# Notebook: a nanobody against the small subunit of exodeoxyribonuclease 7

## The surface and the starting point

The surface covered by the binder is mostly helical. Two stretches of helix offer oily side chains set among acidic ones, and beside them runs a short segment of strand and loop near the target's tail. The protein is the exodeoxyribonuclease 7 small subunit from a Gammaproteobacteria bacterium, and the sequence used may be only one domain of it. In bacteria, this subunit partners with a large subunit to form a nuclease that degrades single-stranded DNA.

Target: MTSKKSVDLEKTLSDLEQIVEDLEDGQLSLEDAMKRFEEGVKLTRICQKTLKEAEQKVEILMKNSDDTVPFGTDEESEK

Starting nanobody: QVQLVESGGGLVQAGGSLRLSCAASGITSRILAMGWYRQAPGKERELVAGINVHGGTTYYADSVKGRFTISRDNAKNTVYLQMNSLKPEDTAVYYCAAAVLVEEVRRYWGQGTQVTVSS

Predicted starting complex, target first:
């Protein structure tokens, strides 16, 4: 099954860091710089979406007697 | 793994102030939110205040609004609870909690610190 959670976030952040380093290096052609920038925008949007989804689960957790709330597989488990 | 260490509890007169601190260690890069719960004798543990790491959105129980302020120091992974205008009914064990994104969103607890407000 495909994972859409913390593993993706760590890799996404690492990839973003590499993109920033490549762009700051200043050695890319215009075409290559635009490709890296667009990739960076896509990864940033993925991070923002993932964090928003996680924060929604935090709100549920705050009211829950159990110490866990499912994430990434969107199981509709309620206590 | 996240470990939480509370400090700052104690005995204080009604109307007084205390500042609680909670330092997180371990996998702190995955903390989504931190906050404080309290449990008075004979009562259930209740959420007092919380703060999201991203964006800094805060939450307060109605009973403490205007009197308590939660804040966070990102550089130290530390959350604070400034408690002003304390009342005897604020007497409780205060627990730090952190919501952490692992395979799931999981809440970790500190050991608790006693706050006693005398009249």
């Amino acid at each position: 099954m495909t994972s859409k959670k913390s593993v993706d976030l760590e890799k996404t952040l690492s990839d973003l860091e590499q993109i920033v380093e490549d762009l700051e290096d200043g050695q890319l052609s215009l075409e290559d710089a635009m490709k890296r920038f667009e990739e960076g925008v896509k990864l940033t949007r993925i991070c923002q979406k993932t964090l928003k989804e996680a924060e929604q689960k935090v709100e549920i957790l705050m009211k829950n007697s159990d110490d866990t709330v499912p994430f990434g597989t969107d199981e509709e488990s309620e206590k | 793994q996240v470990q939480l260490v509370e400090s700052g509890g104690g005995l204080v007169q009604a109307g007084g102030s205390l500042r609680l601190s909670c330092a997180a260690s371990g996998i702190t890069s995955r903390i989504l939110a931190m906050g404080w719960y309290r449990q008075a004798p004979g009562k259930e543990r209740e959420l007092v205040a919380g703060i999201n790491v991203h964006g800094g959105t805060t939450y307060y129980a109605d009973s403490v609004k205007g009197r308590f302020t939660i804040s966070r120091d990102n550089a130290k992974n530390t959350v604070y609870l400034q408690m002003n205008s304390l009342k005897p009914e604020d007497t409780a064990v205060y627990y730090c909690a952190a919501a952490v994104l692992v395979e799931e969103v999981r809440r970790y607890w500190g050991q608790g610190t006693q706050v006693t407000v005398s009249s």

Both chains are numbered sequentially from their first residue, so the nanobody positions do not follow a standard antibody scheme.

On the target, the first helical stretch includes L9, E10, L13 and E17, and the second includes L51, A54, E55, V58, L61 and M62. The strand and loop segment includes D67, T68, V69, P70 and F71. The exposed oily residues call for nonpolar or aromatic partners, while the acidic ones could suit positive charge or hydrogen bonding.

Everything below, structures and binding effects alike, was computed; the effects are plausible, but nobody has measured them. The starting nanobody had no reliably modelled placement on the target, so its contacts could not be described. Each trial was compared with the best design so far, called the reference.

## Trial 1: H54->L

Against the target, the H54->L variant was predicted to perform worse than the reference. Position 54 lies in CDR2, and the mutation replaced a polar aromatic ring with a purely oily, branched side chain. Losing that polar ring may have mattered, but neither design was placed well enough for contacts to test the idea. H54 stayed.

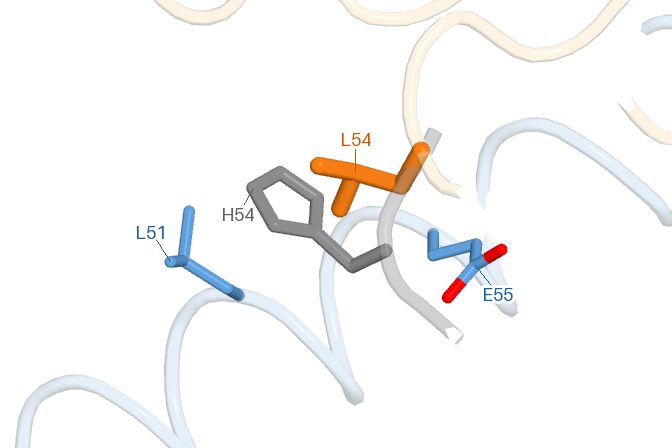
Close-up of H54->L near target residues L51 and E55, with the old side chain in gray, the new one in orange and the target's residues in blue. In every panel, a dashed line is a polar contact in that particular model; the text goes by what most predictions agree on, which may be fewer bonds.

## Trial 2: E103->G

Per the model, binding after E103->G moved neither up nor down relative to the reference. The mutation removed a negatively charged side chain from CDR3 and left only a hydrogen in its place. The level result suggests that little depended on the E103 charge, although no dependable contacts were available to confirm it. The reference kept E103.

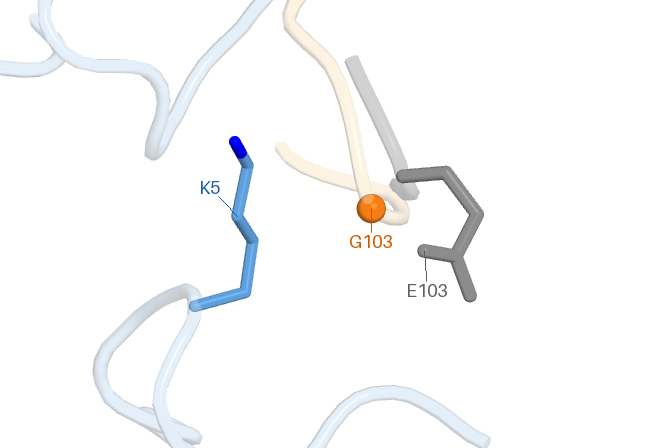
Close-up of E103->G near target residue K5.

## Trial 3: R30->K, Y59->W, R106->T

The triple variant probably bound the target about as well as the reference, by prediction. R30->K in CDR1 preserved positive charge, Y59->W in CDR2 exchanged one aromatic side chain for a larger one, and R106->T in CDR3 gave up a long, charged side chain for a short, polar one. With no trustworthy placement before or after, the contacts could not show whether these changes were individually neutral or offset one another. None was carried forward.

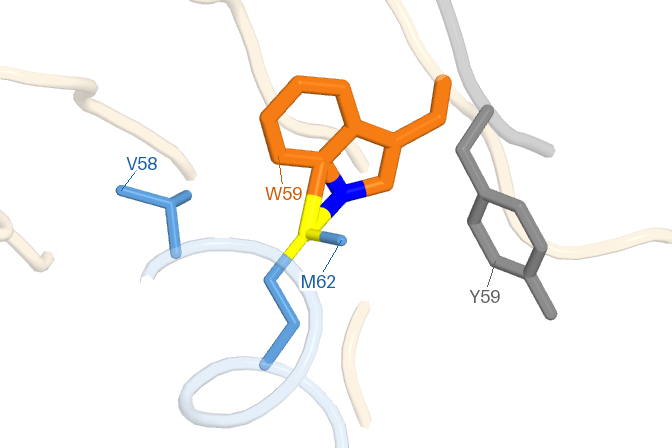
Close-up of Y59->W near target residues V58 and M62.

## Trial 4: R30->S, H54->I, L101->D

Against the target, this triple variant was predicted to perform worse than the reference. R30->S removed a positive charge from CDR1, H54->I put an oily side chain in CDR2, and L101->D put a negative charge in CDR3 where there had been an oily residue. The loss could not be assigned to one mutation, and the uncertain poses offered no contacts to explain it. The reference was unchanged.

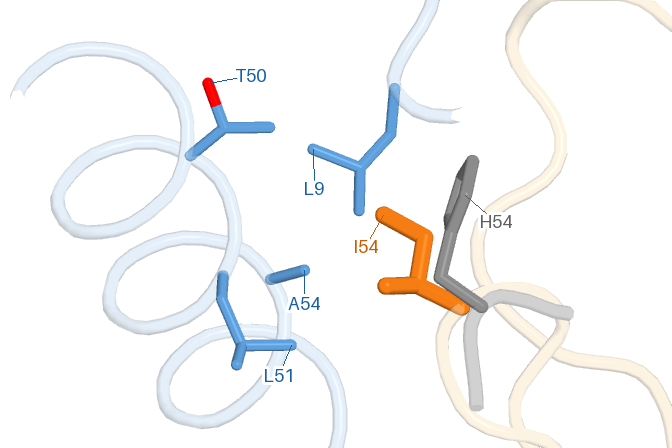
Close-up of H54->I near target residues L9, T50, L51 and A54, with the old binder laid onto the new pose.

## Trial 5: L101->I, E103->D, R106->G

Per the model, binding after these three CDR3 mutations moved downward relative to the reference. L101->I changed the shape of an oily side chain, E103->D shortened an acidic one, and R106->G removed a long, positive one. That last loss might have mattered on a surface with many acidic residues, but the trial did not isolate it, and again there were no reliable contacts to consult. All three original residues were retained.

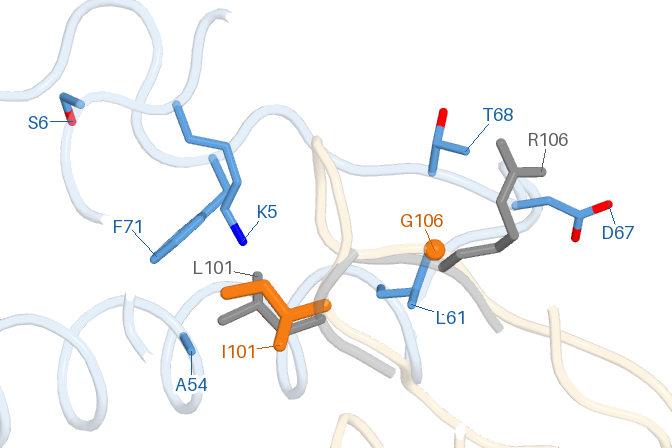
Close-up of R106->G and L101->I near target residues K5, S6, A54, L61, D67, T68 and F71.

## Trial 6: R30->N, A99->P, V102->I

The triple variant probably bound the target about equally well, according to the prediction. R30->N replaced charge with neutral polarity in CDR1. In CDR3, A99->P introduced a rigid ring and V102->I slightly enlarged an oily side chain. The model gave no firm placement for either design, so the level outcome had no contact-based explanation. The reference stood.

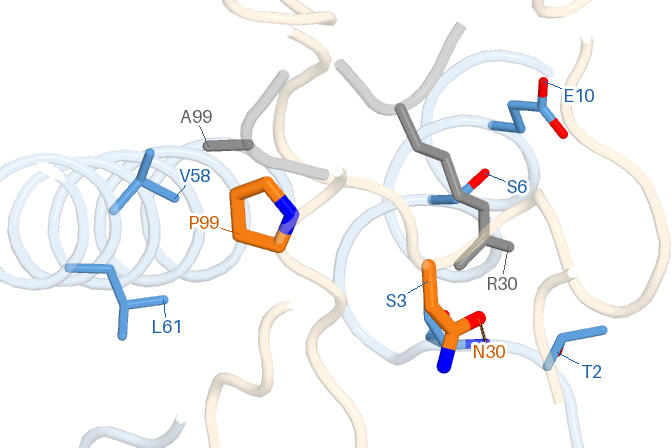
Close-up of A99->P and R30->N near target residues T2, S3, S6, E10, V58 and L61.

## Trial 7: L101->D

Against the target, the L101->D variant was predicted to perform worse than the reference. Here the CDR3 change seen earlier in a group was tested alone, so the drop belonged to it. A likely reason is that a charged aspartate cannot replace the oily surface of leucine, though the contacts remained unresolved. L101 was kept.

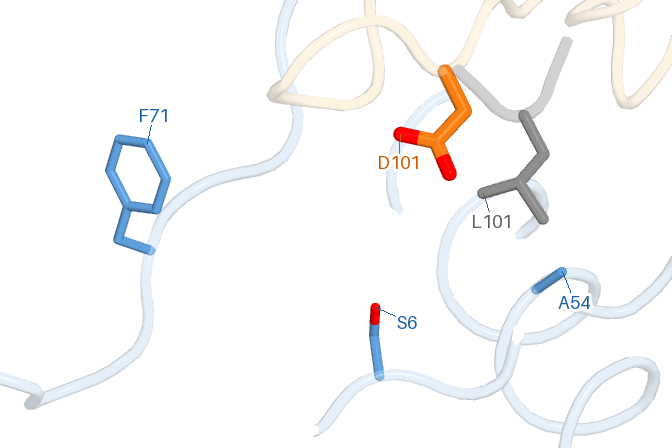
Close-up of L101->D near target residues S6, A54 and F71.

## Trial 8: N52->S

Per the model, binding after N52->S moved neither up nor down relative to the reference. This CDR2 mutation swapped one small, polar, uncharged side chain for a smaller one. Their similar character may explain the level result, but no secure pose was available to check it. N52 remained.

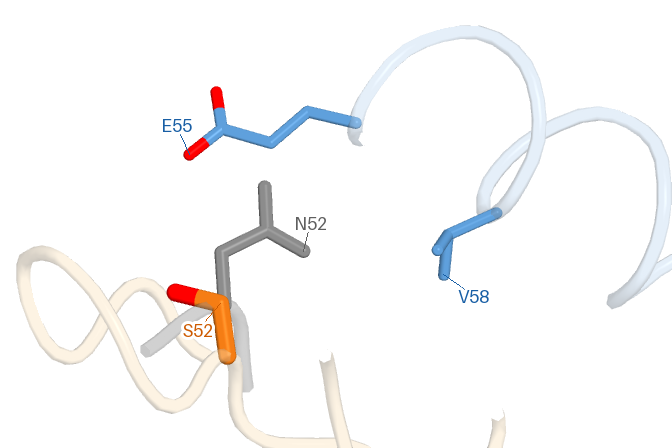
Close-up of N52->S near target residues E55 and V58.

## Trial 9: N52->F

The N52->F variant probably bound the target better, by prediction. The mutation placed a large aromatic ring at the same CDR2 position, and the modelled complex now had a dependable placement. F52 lay against target E55 and V58. The gain plausibly came from nonpolar surface that the ring could bury beside V58, which asparagine and serine could not supply. F52 was carried forward into the reference.

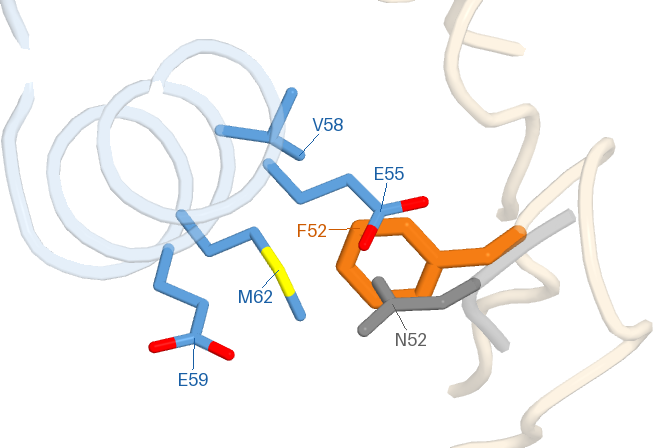
Close-up of N52->F near target residues E55, V58, E59 and M62.

## Trial 10: R30->P, Y59->L, E103->Y

Against the target, this triple variant was predicted to perform on par with the reference. In CDR1, R30 had only grazed target D8 and E10, whereas P30 rested against S6. In CDR2, both Y59 and its replacement L59 lay against M62. In CDR3, E103 had made slight contact with K4 and F71, while Y103 settled against M1. The contacts were rearranged without a clear net advantage, and the reference kept its original residues.

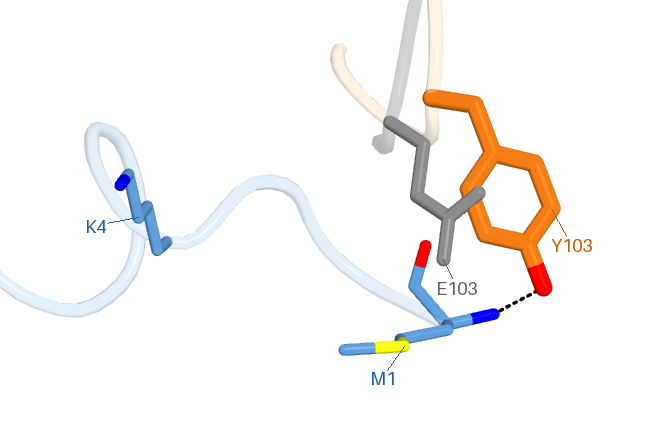
Close-up of E103->Y near target residues M1 and K4.

## Trial 11: R106->P

Per the model, binding after R106->P moved sharply downward relative to the reference. R106, in CDR3, had rested against target T68; with P106 the reliable placement disappeared. Proline's ring restricts the backbone, so it may have disturbed the loop itself, a cost that the earlier threonine swap would not carry. R106 was retained.

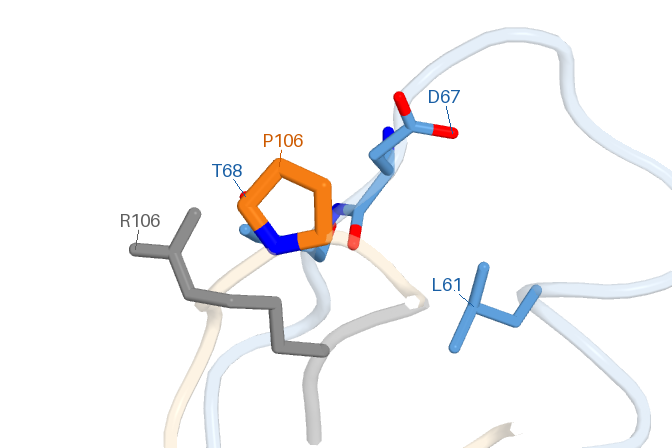
Close-up of R106->P near target residues L61, D67 and T68, with the variant laid onto the earlier design's pose.

## Trial 12: A99->Y, E103->G, E104->Y

The triple variant probably bound the target better, according to the prediction. All three mutations were in CDR3. A99 had touched only target V58, while Y99 spread across V58, L61 and M62. E103 had brushed K4 and F71, and G103 still skimmed F71. Both E104 and Y104 lay against T68.

Elsewhere, F52 gained contact with M62, while Y59 lost its contact there and R107 no longer packed against D67. The wider aromatic contact from Y99 is a plausible contributor, but the trial did not separate it from the other two changes. All three mutations entered the reference.

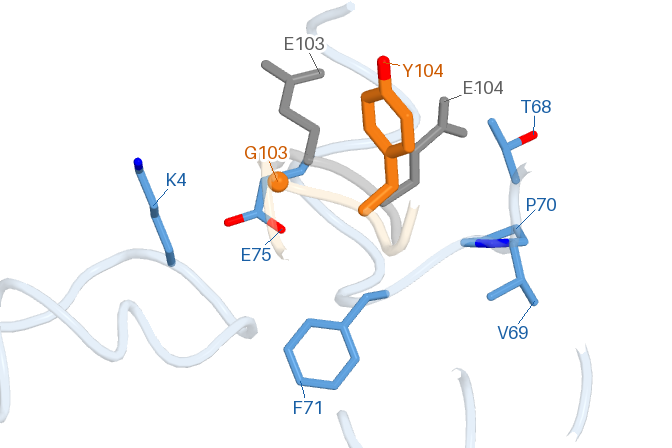
Close-up of E104->Y and E103->G near target residues K4, T68, V69, P70, F71 and E75.

## Trial 13: L32->F, F52->Y, Y99->K, V105->L

Against the target, this four-mutation variant was predicted to perform far worse than the reference. L32 in CDR1 had rested on target A54 and V58, and F52 in CDR2 had covered E55, V58 and M62. In CDR3, Y99 had covered V58, L61 and M62, while V105 had lain against K57, L61, V69 and F71 and paired backbone to backbone with V69.

No dependable pose survived. K99 would put a positive charge among oily target residues, a possible cause, but any of the four changes could have contributed. None was accepted.

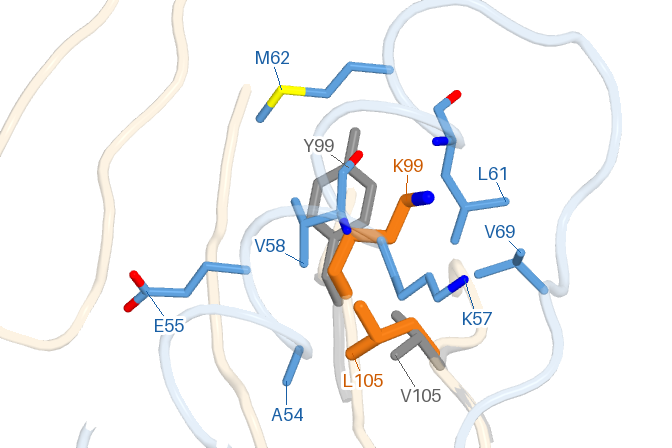
Close-up of V105->L and Y99->K near target residues A54, E55, K57, V58, L61, M62 and V69, with the variant laid onto the earlier design's pose.

## Trial 14: G50->S

Per the model, binding after G50->S moved neither up nor down relative to the reference. G50, in CDR2, had no steady target contact; S50 settled against target M62. Other contacts appeared too: the R30 backbone formed a hydrogen bond to E10, L101 reached L9, and V105 reached V58. These additions did not translate into a predicted gain, and the contacts do not say why. G50 stayed in the reference.

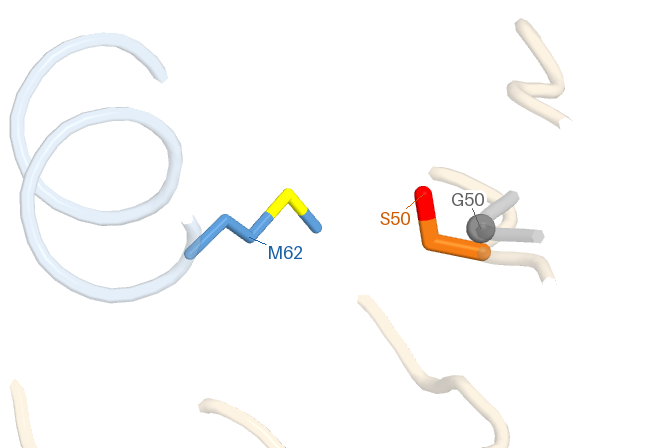
Close-up of G50->S near target residue M62.

## Trial 15: L32->P, Y99->Q, G103->R

The triple variant probably bound the target far worse, by prediction. L32 had lain against target A54 and V58, Y99 against V58, L61 and M62, and G103 had only brushed F71. The replacements brought a rigid ring to CDR1, and a polar chain and a positive charge to CDR3.

The confident placement was lost. Q99 lacks tyrosine's aromatic surface for the oily patch, which may have hurt, but the three effects could not be separated. The reference was unchanged.

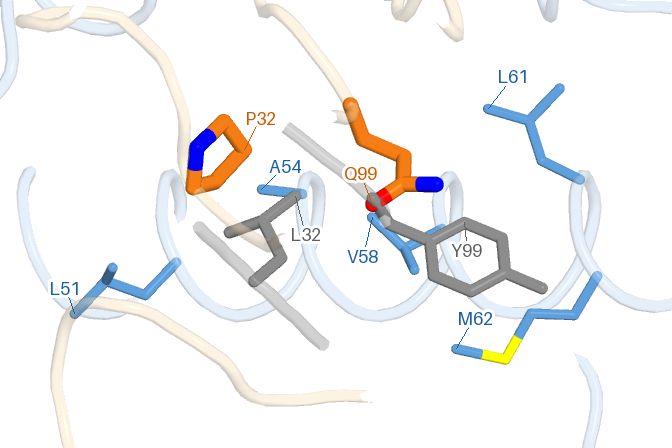
Close-up of Y99->Q and L32->P near target residues L51, A54, V58, L61 and M62.

## Trial 16: L32->A, L101->I, Y104->K

Against the target, this triple variant was predicted to perform far worse than the reference. In CDR1, L32 had rested on target A54 and V58. In CDR3, L101 had lain against F71 and Y104 against T68. None of these contacts could be placed reliably afterwards.

A32 offers less nonpolar surface than leucine, which may have weakened the helical contact. The damage could equally have involved I101 or K104, so no single mutation was blamed. All three were left behind.

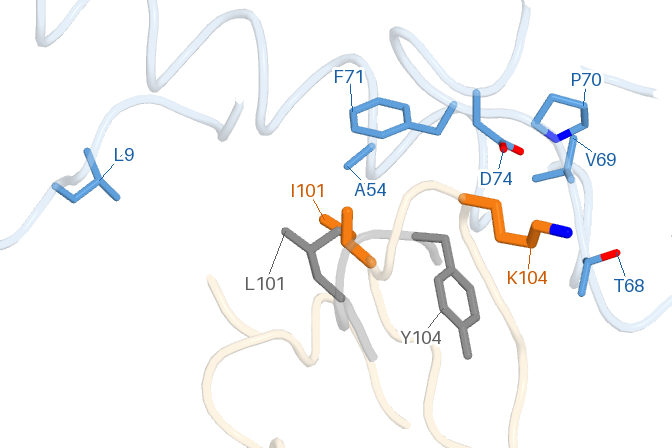
Close-up of Y104->K and L101->I near target residues L9, A54, T68, V69, P70, F71 and D74.

## Trial 17: G50->S, H54->Y, V102->G, V105->I

Per the model, binding after these four mutations moved strongly upward relative to the reference. In CDR2, S50 touched target M62, where G50 had made no steady contact, and Y54 reached both L13 and L51, where H54 had met only L51. In CDR3, V102 had lacked a steady contact, and G102 merely skimmed M1, S6 and F71. I105 kept V105's contacts with K57 and F71 and its backbone pairing with V69, gained A54, and gave up packing on L61 and V69.

CDR1 changed as well. S29 formed a hydrogen bond to E10, while R30 formed one to S14 and a salt bridge with E17. L32 lost A54, and R107 lost its packing on L61. Y54's larger aromatic surface may have helped, but the gain belonged to the set; G50->S alone had been level. All four mutations joined the reference.

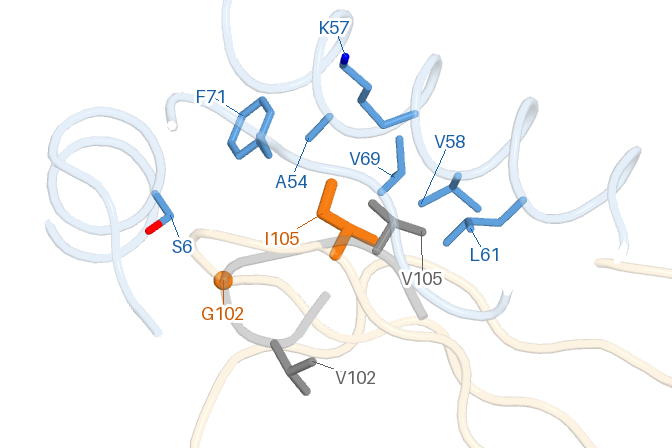
Close-up of V105->I and V102->G near target residues S6, A54, K57, V58, L61, V69 and F71.

## Trial 18: L32->F, Y99->D, L101->Y, Y104->F

The four-mutation variant probably bound the target far worse, according to the prediction. L32 had rested on target V58, Y99 on V58, L61 and M62, and L101 on S6, L9, E10 and F71. Y104 had lain against M1, T68, V69, P70 and T73, with a hydrogen bond to E75.

The variant had no trustworthy placement. D99 would bring negative charge to an oily patch, a plausible source of loss, though the other three mutations were not ruled out. The reference kept all four original residues.

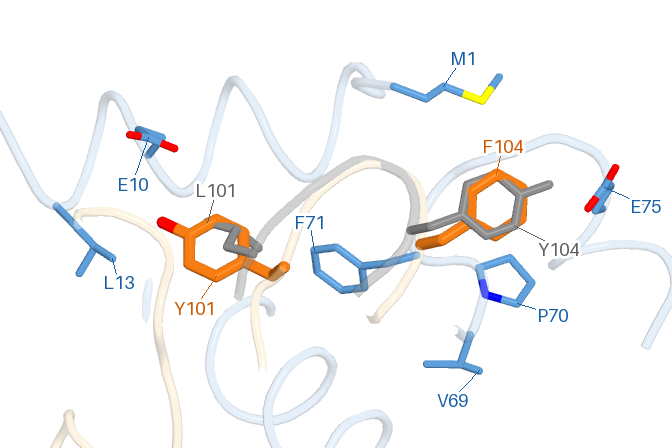
Close-up of Y104->F and L101->Y near target residues M1, E10, L13, V69, P70, F71 and E75, with the variant laid onto the earlier design's pose.

## The final design

The best design overall was the one reached in trial 17, predicted to bind far better than the starting nanobody.

Final nanobody: QVQLVESGGGLVQAGGSLRLSCAASGITSRILAMGWYRQAPGKERELVASIFVYGGTTYYADSVKGRFTISRDNAKNTVYLQMNSLKPEDTAVYYCAAYVLGGYIRRYWGQGTQVTVSS

Its modelled interface was confident. Besides the contacts already described, L47 in the framework rested on target M62. R107 formed a salt bridge with D67, and its side chain also made hydrogen bonds to the backbone of L61, N64 and D66. W109 in the framework formed a hydrogen bond to D67. The G103 backbone paired with the backbones of M1 and F71.

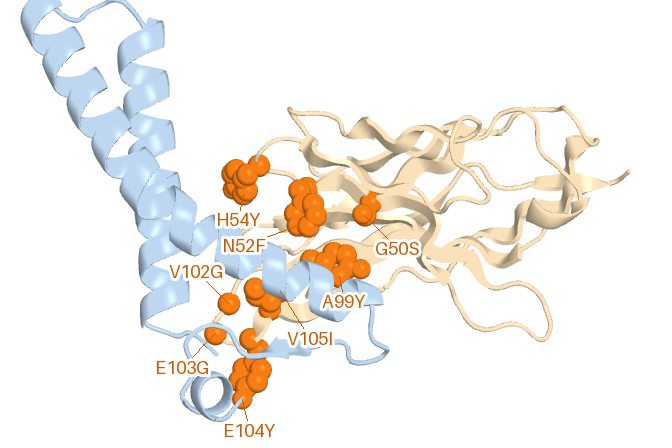
The whole final complex, with the target in pale blue, the binder in pale orange and the side chains that differ from the start shown as orange spheres.

## What this target wants from a binder

The predictions favor aromatic surface against the oily patch formed by target V58, L61 and M62. F52 has the clearest support, since phenylalanine alone brought a gain where serine alone did not. Y99 fits the same pattern, but it arrived with other mutations. Lysine, glutamine and aspartate at 99 all appeared in sets that fell sharply, so polar or charged replacements there look risky rather than individually condemned.

L32 and L101 are best kept as leucines on present evidence. At 101, aspartate was unfavorable by itself, while isoleucine and tyrosine were tried only in losing groups. At 32, phenylalanine, proline and alanine likewise failed only in company. Position 54 appears to suit tyrosine, which can reach target L13 and L51; leucine alone was worse, and isoleucine was part of a worse set.

Along the target's strand and loop segment, Y104 combines broad contact with a hydrogen bond to E75. Its lysine and phenylalanine replacements came only in failed groups. Position 105 accepts valine or isoleucine in the favored designs, with backbone pairing to V69 in both. Position 106 should avoid proline, which was far worse alone, whereas threonine was level within a group. Glycine is acceptable at 103, and a large side chain there has shown no clear benefit.

Finally, the acidic residues give positive charge a role: R30 can meet E17, and R107 can meet D67. Keeping both is sensible, but the case is tentative. R30 was never varied after its salt bridge appeared, and R107 was never varied at all. Overall, the predictions favor aromatic and leucine side chains over the oily helical surface, arginines at its acidic edges, and a CDR3 free of proline at 106.